# A minibinder for ribosomal RNA methyltransferase H

The target was ribosomal RNA large subunit methyltransferase H from a Saprospiraceae bacterium. Its site combined a hydrophobic patch of helix and loop side chains with a border of charged and polar ones.

Target sequence: MKIEVWWIGKTTAKAFLPIVADYEKRLGRFHSITIREFPSAKDKNPNQQKIKEGNQLLKHIDKSDHIVLLDERGSMHSSQEFANYINKKAISISHKLIFIVGGPYGFSQKLYTRANELHALSLMTFTHEMVRLFFLEQLYRAFTIIHHHPYHNS

The starting design, a 93-residue minibinder, lay across this site with two helices.

Starting sequence: GEEDEDEEEGEETLPFLKQMLETIRNILRRYIPDADDEDFAEDLFDFLKDQAKELKKELEDSGLDEAIEEVEDLIDELEELYEEYRRRRRRKN

Modelled complex:
Amino acid sequence: MKIEVWWIGKTTAKAFLPIVADYEKRLGRFHSITIREFPSAKDKNPNQQKIKEGNQLLKHIDKSDHIVLLDERGSMHSSQEFANYINKKAISISHKLIFIVGGPYGFSQKLYTRANELHALSLMTFTHEMVRLFFLEQLYRAFTIIHHHPYHNS
Amino acid sequence: GEEDEDEEEGEETLPFLKQMLETIRNILRRYIPDADDEDFAEDLFDFLKDQAKELKKELEDSGLDEAIEEVEDLIDELEELYEEYRRRRRRKN
Repeated sequence: MKIEVWWIGKTTAKAFLPIVADYEKRLGRFHSITIREFPSAKDKNPNQQKIKEGNQLLKHIDKSDHIVLLDERGSMHSSQEFANYINKKAISISHKLIFIVGGPYGFSQKLYTRANELHALSLMTFTHEMVRLFFLEQLYRAFTIIHHHPYHNS
Repeated sequence: GEEDEDEEEGEETLPFLKQMLETIRNILRRYIPDADDEDFAEDLFDFLKDQAKELKKELEDSGLDEAIEEVEDLIDELEELYEEYRRRRRRKN
């Protein structure tokens, strides 16, 4: 199983660039992780921007890929539950597990239809760039639990 | 036990809030104290503080008093750690 984290838009907060790079390095010690940035669409109409961004992402998704959208309507997980989720997917998924953080206007309907699951981080209102960092930390904690959790702790 | 964590999937449970606060705390503690770029440290501090304040505001609207205290403790920690960083950088000048 390969894990990828995708998001829409460039990292505009320059303080986040070294942090994202450090998370990629830390995660890479546990698992092959690829972070992909996709350009935001240039459109004044939010619905048209969502459609263009969704179509862009769909071009890069293979039929066998497992797609998880980070969406407030998704399932929330404790750190332990998310670690268990990753372990279960490692057994069941032969291709890519792709987590997608959307742009400021969310996801297109086509992308929702393609998605396999929705995953929620919290009810909190965060900027989409902060959502990226929170997810990377959540993923990092999941791997530290997987690799540092005593097998017989429960 | 009666204190089992078998609670239903919930949007605003205290455990998920504590997990999010720990995320902010981990980023803060990992990237501010030893930052060589003072503009980077300031930008990160401002972003984390603003996110914590927005979270506090959301919790106040929801009436979650215990959760508000947890966020206030985080904001205090963030400010103290950044002040310590600022003091250390001033000594180098």

All structures and changes in binding were computed, not measured in the lab. Each round made substitutions in the template, the best design up to that point, and was compared with it.

## The first helix and its neighbours

The first round made F16S+Y31W. Binder F16 had rested on the target's M76, H77 and S78, while binder Y31 lay against target I19, D22 and Y23, hydrogen bonding to D22. Predicted binding was about unchanged, and the template stayed. The serine retained only target M76, and binder Q19 lost its backbone hydrogen bonds nearby. The tryptophan covered target P18, I19 and D22, and binder R30 gained a salt bridge to D22. Gains and losses may have cancelled.

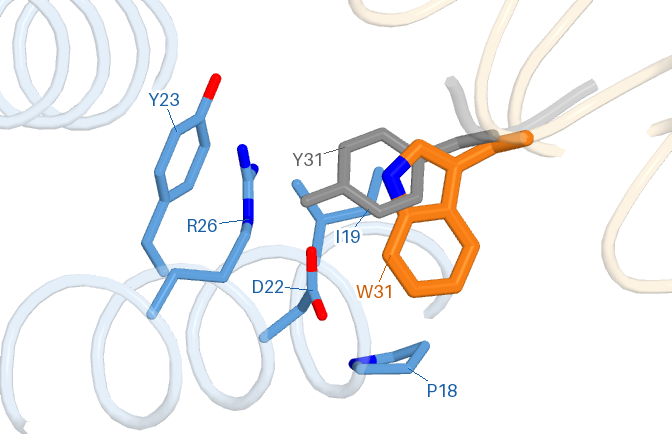
Y31W beside target P18, I19, D22, Y23 and R26, with the old side chain gray, the new one orange and target residues blue. Each close-up shows one of several predicted models, with close polar atoms joined by dashes; a bond that most other predictions lack is treated as absent in the text.

Next came F16M+E58K, replacing the same phenylalanine and a second-helix glutamate that had hydrogen bonded to the backbone of target T125. This was neither a better nor a poorer predicted binder, and was not kept. Methionine preserved the phenylalanine's contacts, while lysine traded the hydrogen bond for packing against target M124, perhaps an even exchange.

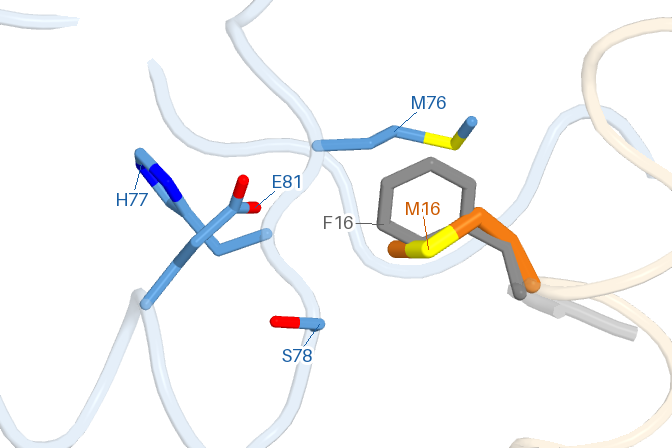
F16M with target M76, H77, S78 and E81.

In M20N+E22W, the binder's methionine had sat among target S122, M124, F126 and F134, and its glutamate had only grazed target R141. The prediction stayed level, leaving the template in place. Asparagine still met both phenylalanines and hydrogen bonded to target S122, and tryptophan lay against R141. These additions may have offset binder Q19's lost backbone bonds.

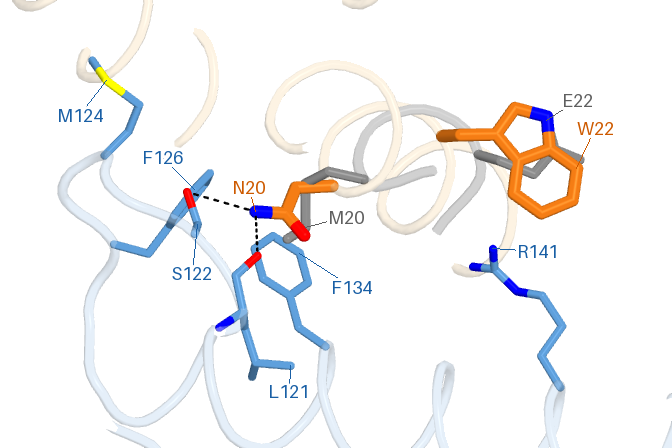
M20N+E22W among target L121, S122, M124, F126, F134 and R141.

## The hydrophobic patch and adjoining loops

Q51A shortened a second-helix glutamine that had pressed against target F126 and M130. The result was a better predicted binder and became the template. Alanine touched target M130 and F134, while binder I27 gained contact with target E137 and binder F47 with target L133. Removing a long polar side chain from a hydrophobic surface probably let the helices settle more snugly.

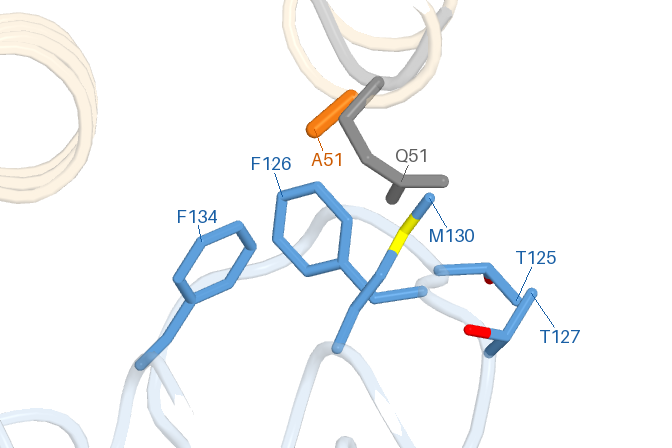
Q51A facing target T125, F126, T127, M130 and F134.

The following round tried F16M+E58L. Binder F16 now touched target M76 and H77, and binder E58 both leaned on target M124 and bonded to the T125 backbone. A poorer predicted binder emerged and was set aside. Methionine added target S78, and leucine kept only M124. The lost hydrogen bond was an incomplete explanation, since E58K had lost it too. Leucine may have suited this position less than a long charged residue, though the template had also changed.

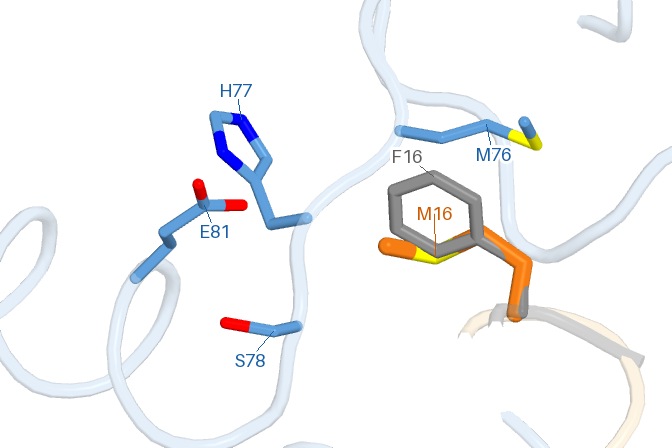
F16M against target M76, H77, S78 and E81.

## The charged border

F16L+R30K changed that phenylalanine along with binder R30. The arginine had formed a salt bridge with target E137, hydrogen bonded to target Y23, and lain against target Y140 and the like-charged R26. The variant was a far poorer predicted binder. Leucine only brushed target S78, and lysine scarcely reached target D22 and R26. Lysine preserved the charge, but probably lacked the reach and the broad guanidinium group needed to join two partners. Either substitution could have contributed.

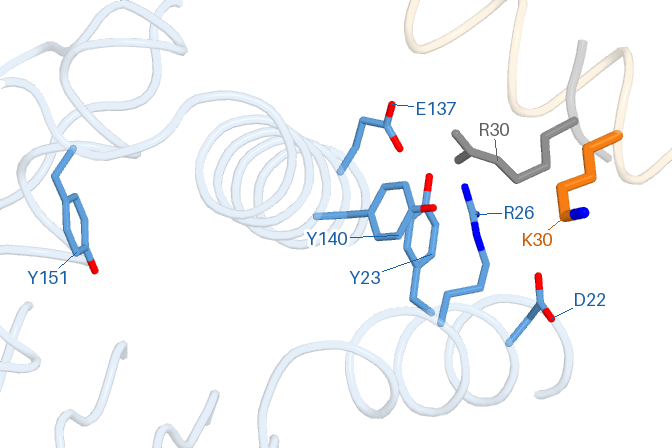
R30K near target D22, Y23, R26, E137, Y140 and Y151.

R30E+D43M reversed the charge at the same position and replaced a binder aspartate that had skimmed target K14 and A15. This pair gave a poorer predicted binder. Glutamate lay against target R26 but close to the negative D22, without the arginine's bonds. Methionine spread over target A13, K14 and A15, which may have softened the loss.

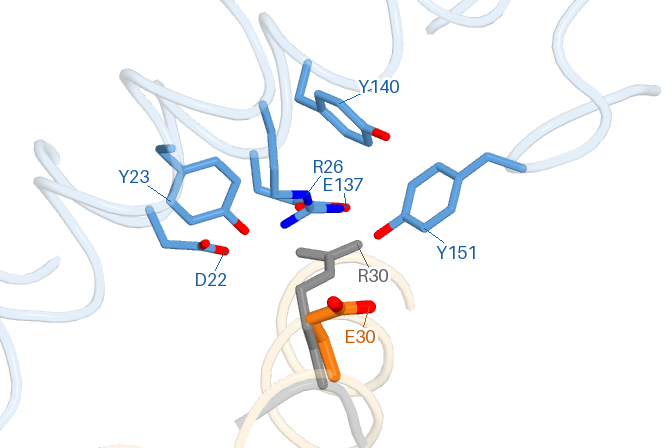
R30E near target D22, Y23, R26, E137, Y140 and Y151.

R30V+F40L replaced the arginine together with a binder phenylalanine that had covered target A15, P18 and I19. It proved a far poorer predicted binder. Valine touched only target R26, leucine made glancing contact with target K14 and A15, and binder A51 left target F134. Both smaller side chains seemed to fall short of their former partners, but their effects could not be separated.

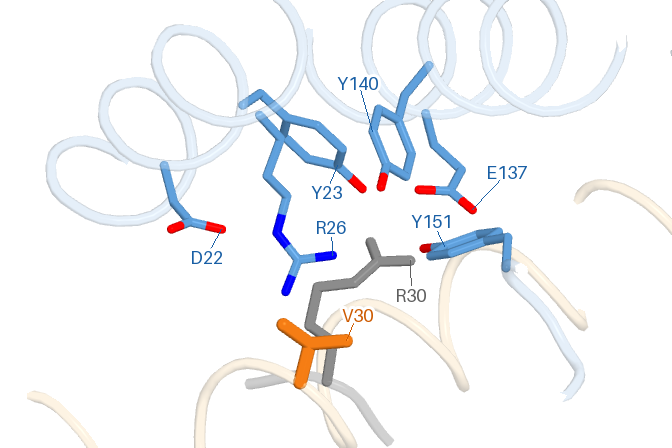
R30V near target D22, Y23, R26, E137, Y140 and Y151.

## The middle of the site and its rim

I24T altered a binder isoleucine that had rested on target F134. The design was a poorer predicted binder, so isoleucine stayed. Threonine still touched the ring, but binder A51 no longer did. Both residues are β-branched, which suggested that the cost lay in lost hydrophobic bulk and a hydroxyl placed beside an aromatic ring.

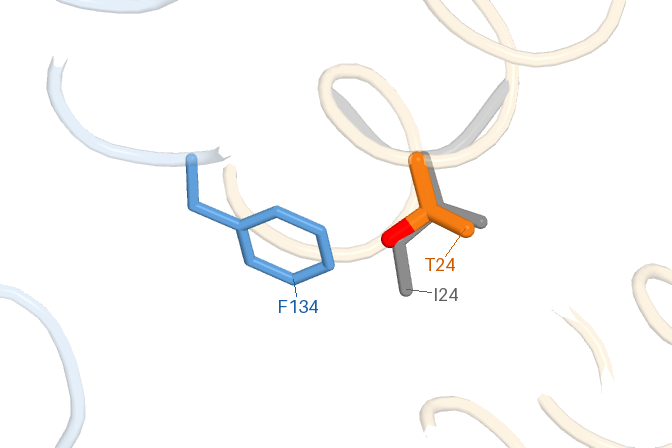
I24T next to target F134.

Y31V+D43E exchanged the binder tyrosine that had engaged target I19, D22 and Y23, plus the aspartate at the fringe of target K14 and A15. This made a far poorer predicted binder. Valine found no stable partner, and binder Q19 and N26 lost hydrogen bonds to target H77 and E137, respectively. Glutamate formed a salt bridge with target K14, to little apparent benefit. Given the earlier tolerance of tryptophan, losing a large ring was the likelier cause.

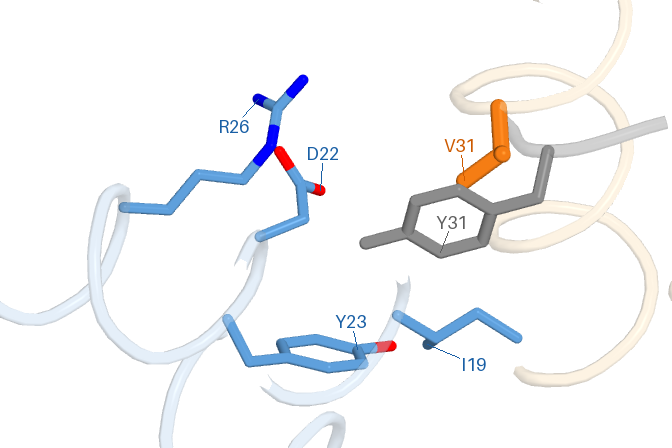
Y31V beside target I19, D22, Y23 and R26.

In L17I+E54K, the binder's leucine had touched target M124, and its glutamate had made no lasting contact. The pair yielded a better predicted binder and was carried forward as the template. Isoleucine barely reached target M124, whereas lysine lay against target M130. Lysine's hydrocarbon stem may have helped cover that methionine, and its charge may have suited a very acidic binder. Neither substitution was tested alone.

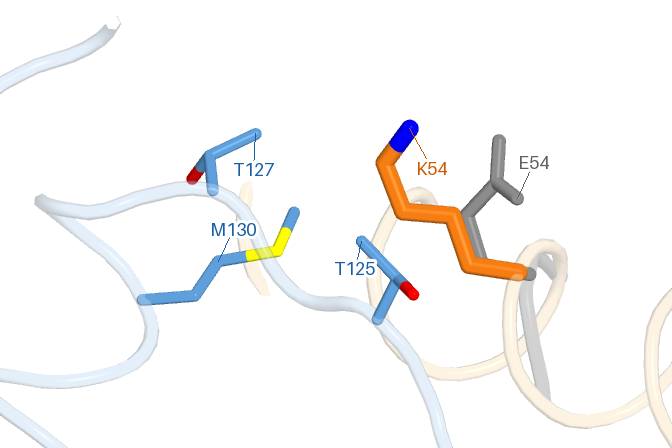
E54K near target T125, T127 and M130.

## Both ends of the first helix

T13N+R30V replaced a binder threonine that had touched target L123, and the arginine still bonded to target Y23 and E137. The outcome was a far poorer predicted binder. Asparagine kept the L123 contact, while valine only grazed target R26. A new hydrogen bond from binder Y31 to R26 apparently could not make up for the arginine.

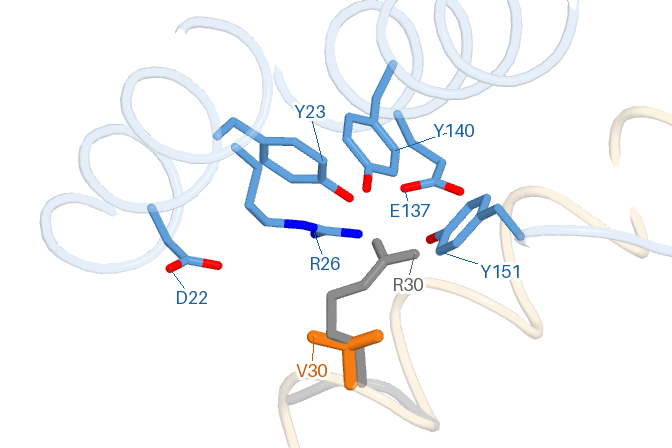
R30V with target D22, Y23, R26, E137, Y140 and Y151.

R30V was then made alone, removing the same salt bridge and hydrogen bond. It too was a far poorer predicted binder. Valine held no consistent contact, and binder M20 and L59 slipped from target L121 and M124, respectively. This substitution therefore sufficed for a large predicted loss, probably because arginine tied the helix to the polar border.

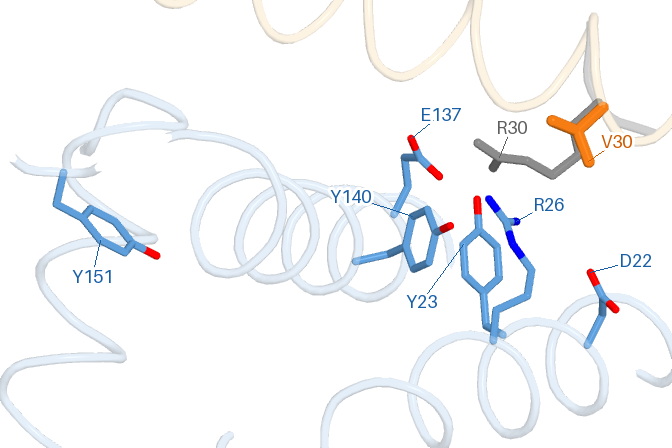
The single substitution R30V with target D22, Y23, R26, E137, Y140 and Y151.

## Around the target's F126

M20F put a ring in place of the binder methionine that had nestled among target L121, F126 and F134. The variant was a poorer predicted binder and was dropped. It kept both aromatic partners but lost L121. Despite new hydrogen bonds elsewhere, binder T23 lost its bond to target Q138 and binder K54 left target M130. Since the smaller asparagine had been tolerated in an earlier pair, the rigid ring was perhaps too bulky.

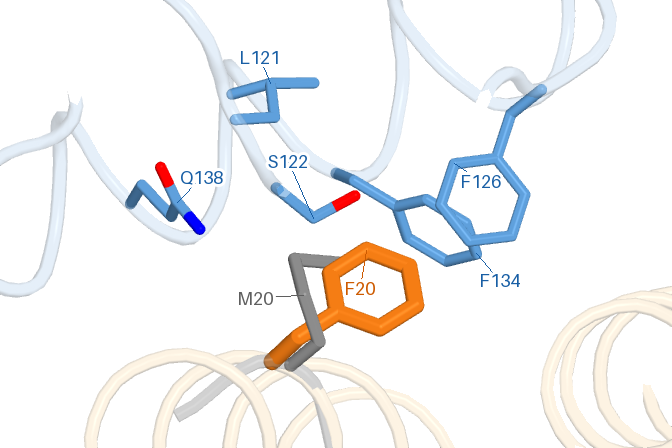
M20F among target L121, S122, F126, F134 and Q138.

L55V trimmed a binder leucine that had lain on target M124. Predicted binding hardly moved, and the template was retained. Valine touched both target M124 and F126, although binder M20 lost target L121. Either aliphatic side chain seemed adequate here.

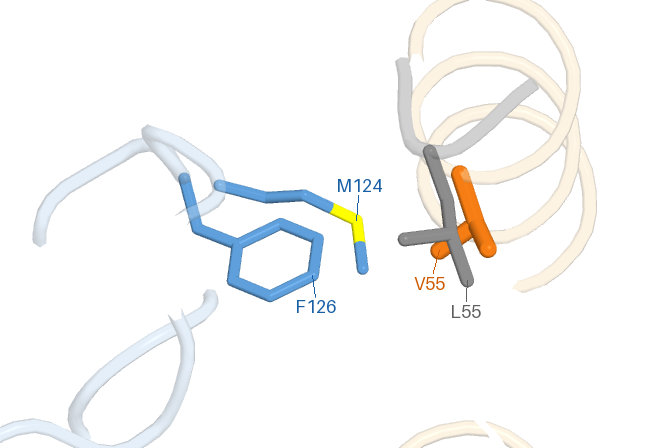
L55V against target M124 and F126.

## The whole interface

The best design carried Q51A from round four and L17I+E54K from round eleven. It was a far better predicted binder than the start, with a confidently modelled interface.

Final sequence: GEEDEDEEEGEETLPFIKQMLETIRNILRRYIPDADDEDFAEDLFDFLKDAAKKLKKELEDSGLDEAIEEVEDLIDELEELYEEYRRRRRRKN

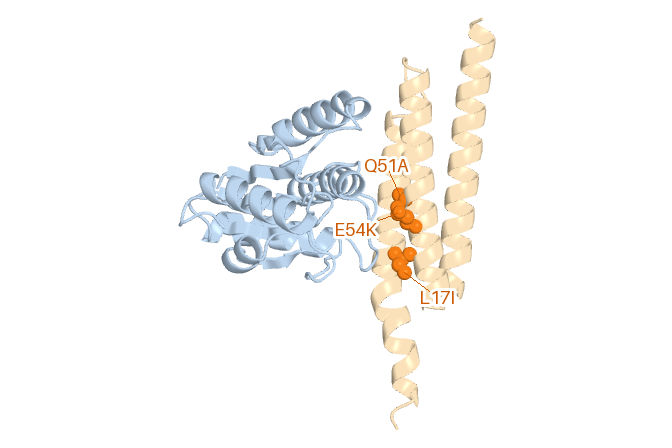
The final complex, with the target pale blue, the binder pale orange and the side chains that differ from the start as orange spheres.

The predictions favored close hydrophobic cover over target F126, M130 and F134. On the binder, that meant small alanine at 51, isoleucine at 24, flexible methionine at 20, and leucine or valine at 55. Lysine at 54 and isoleucine at 17 were favored as a pair.

At the border, they favored arginine at binder position 30, joining target Y23 and E137, and a large aromatic residue at 31 over target I19 and D22. Binder position 16 appeared more forgiving. They disfavored glutamine at 51, threonine at 24, phenylalanine at 20 and every tested replacement of the arginine. On the weaker evidence of paired substitutions, valine at 31 and leucine at 40 or 58 were also best avoided.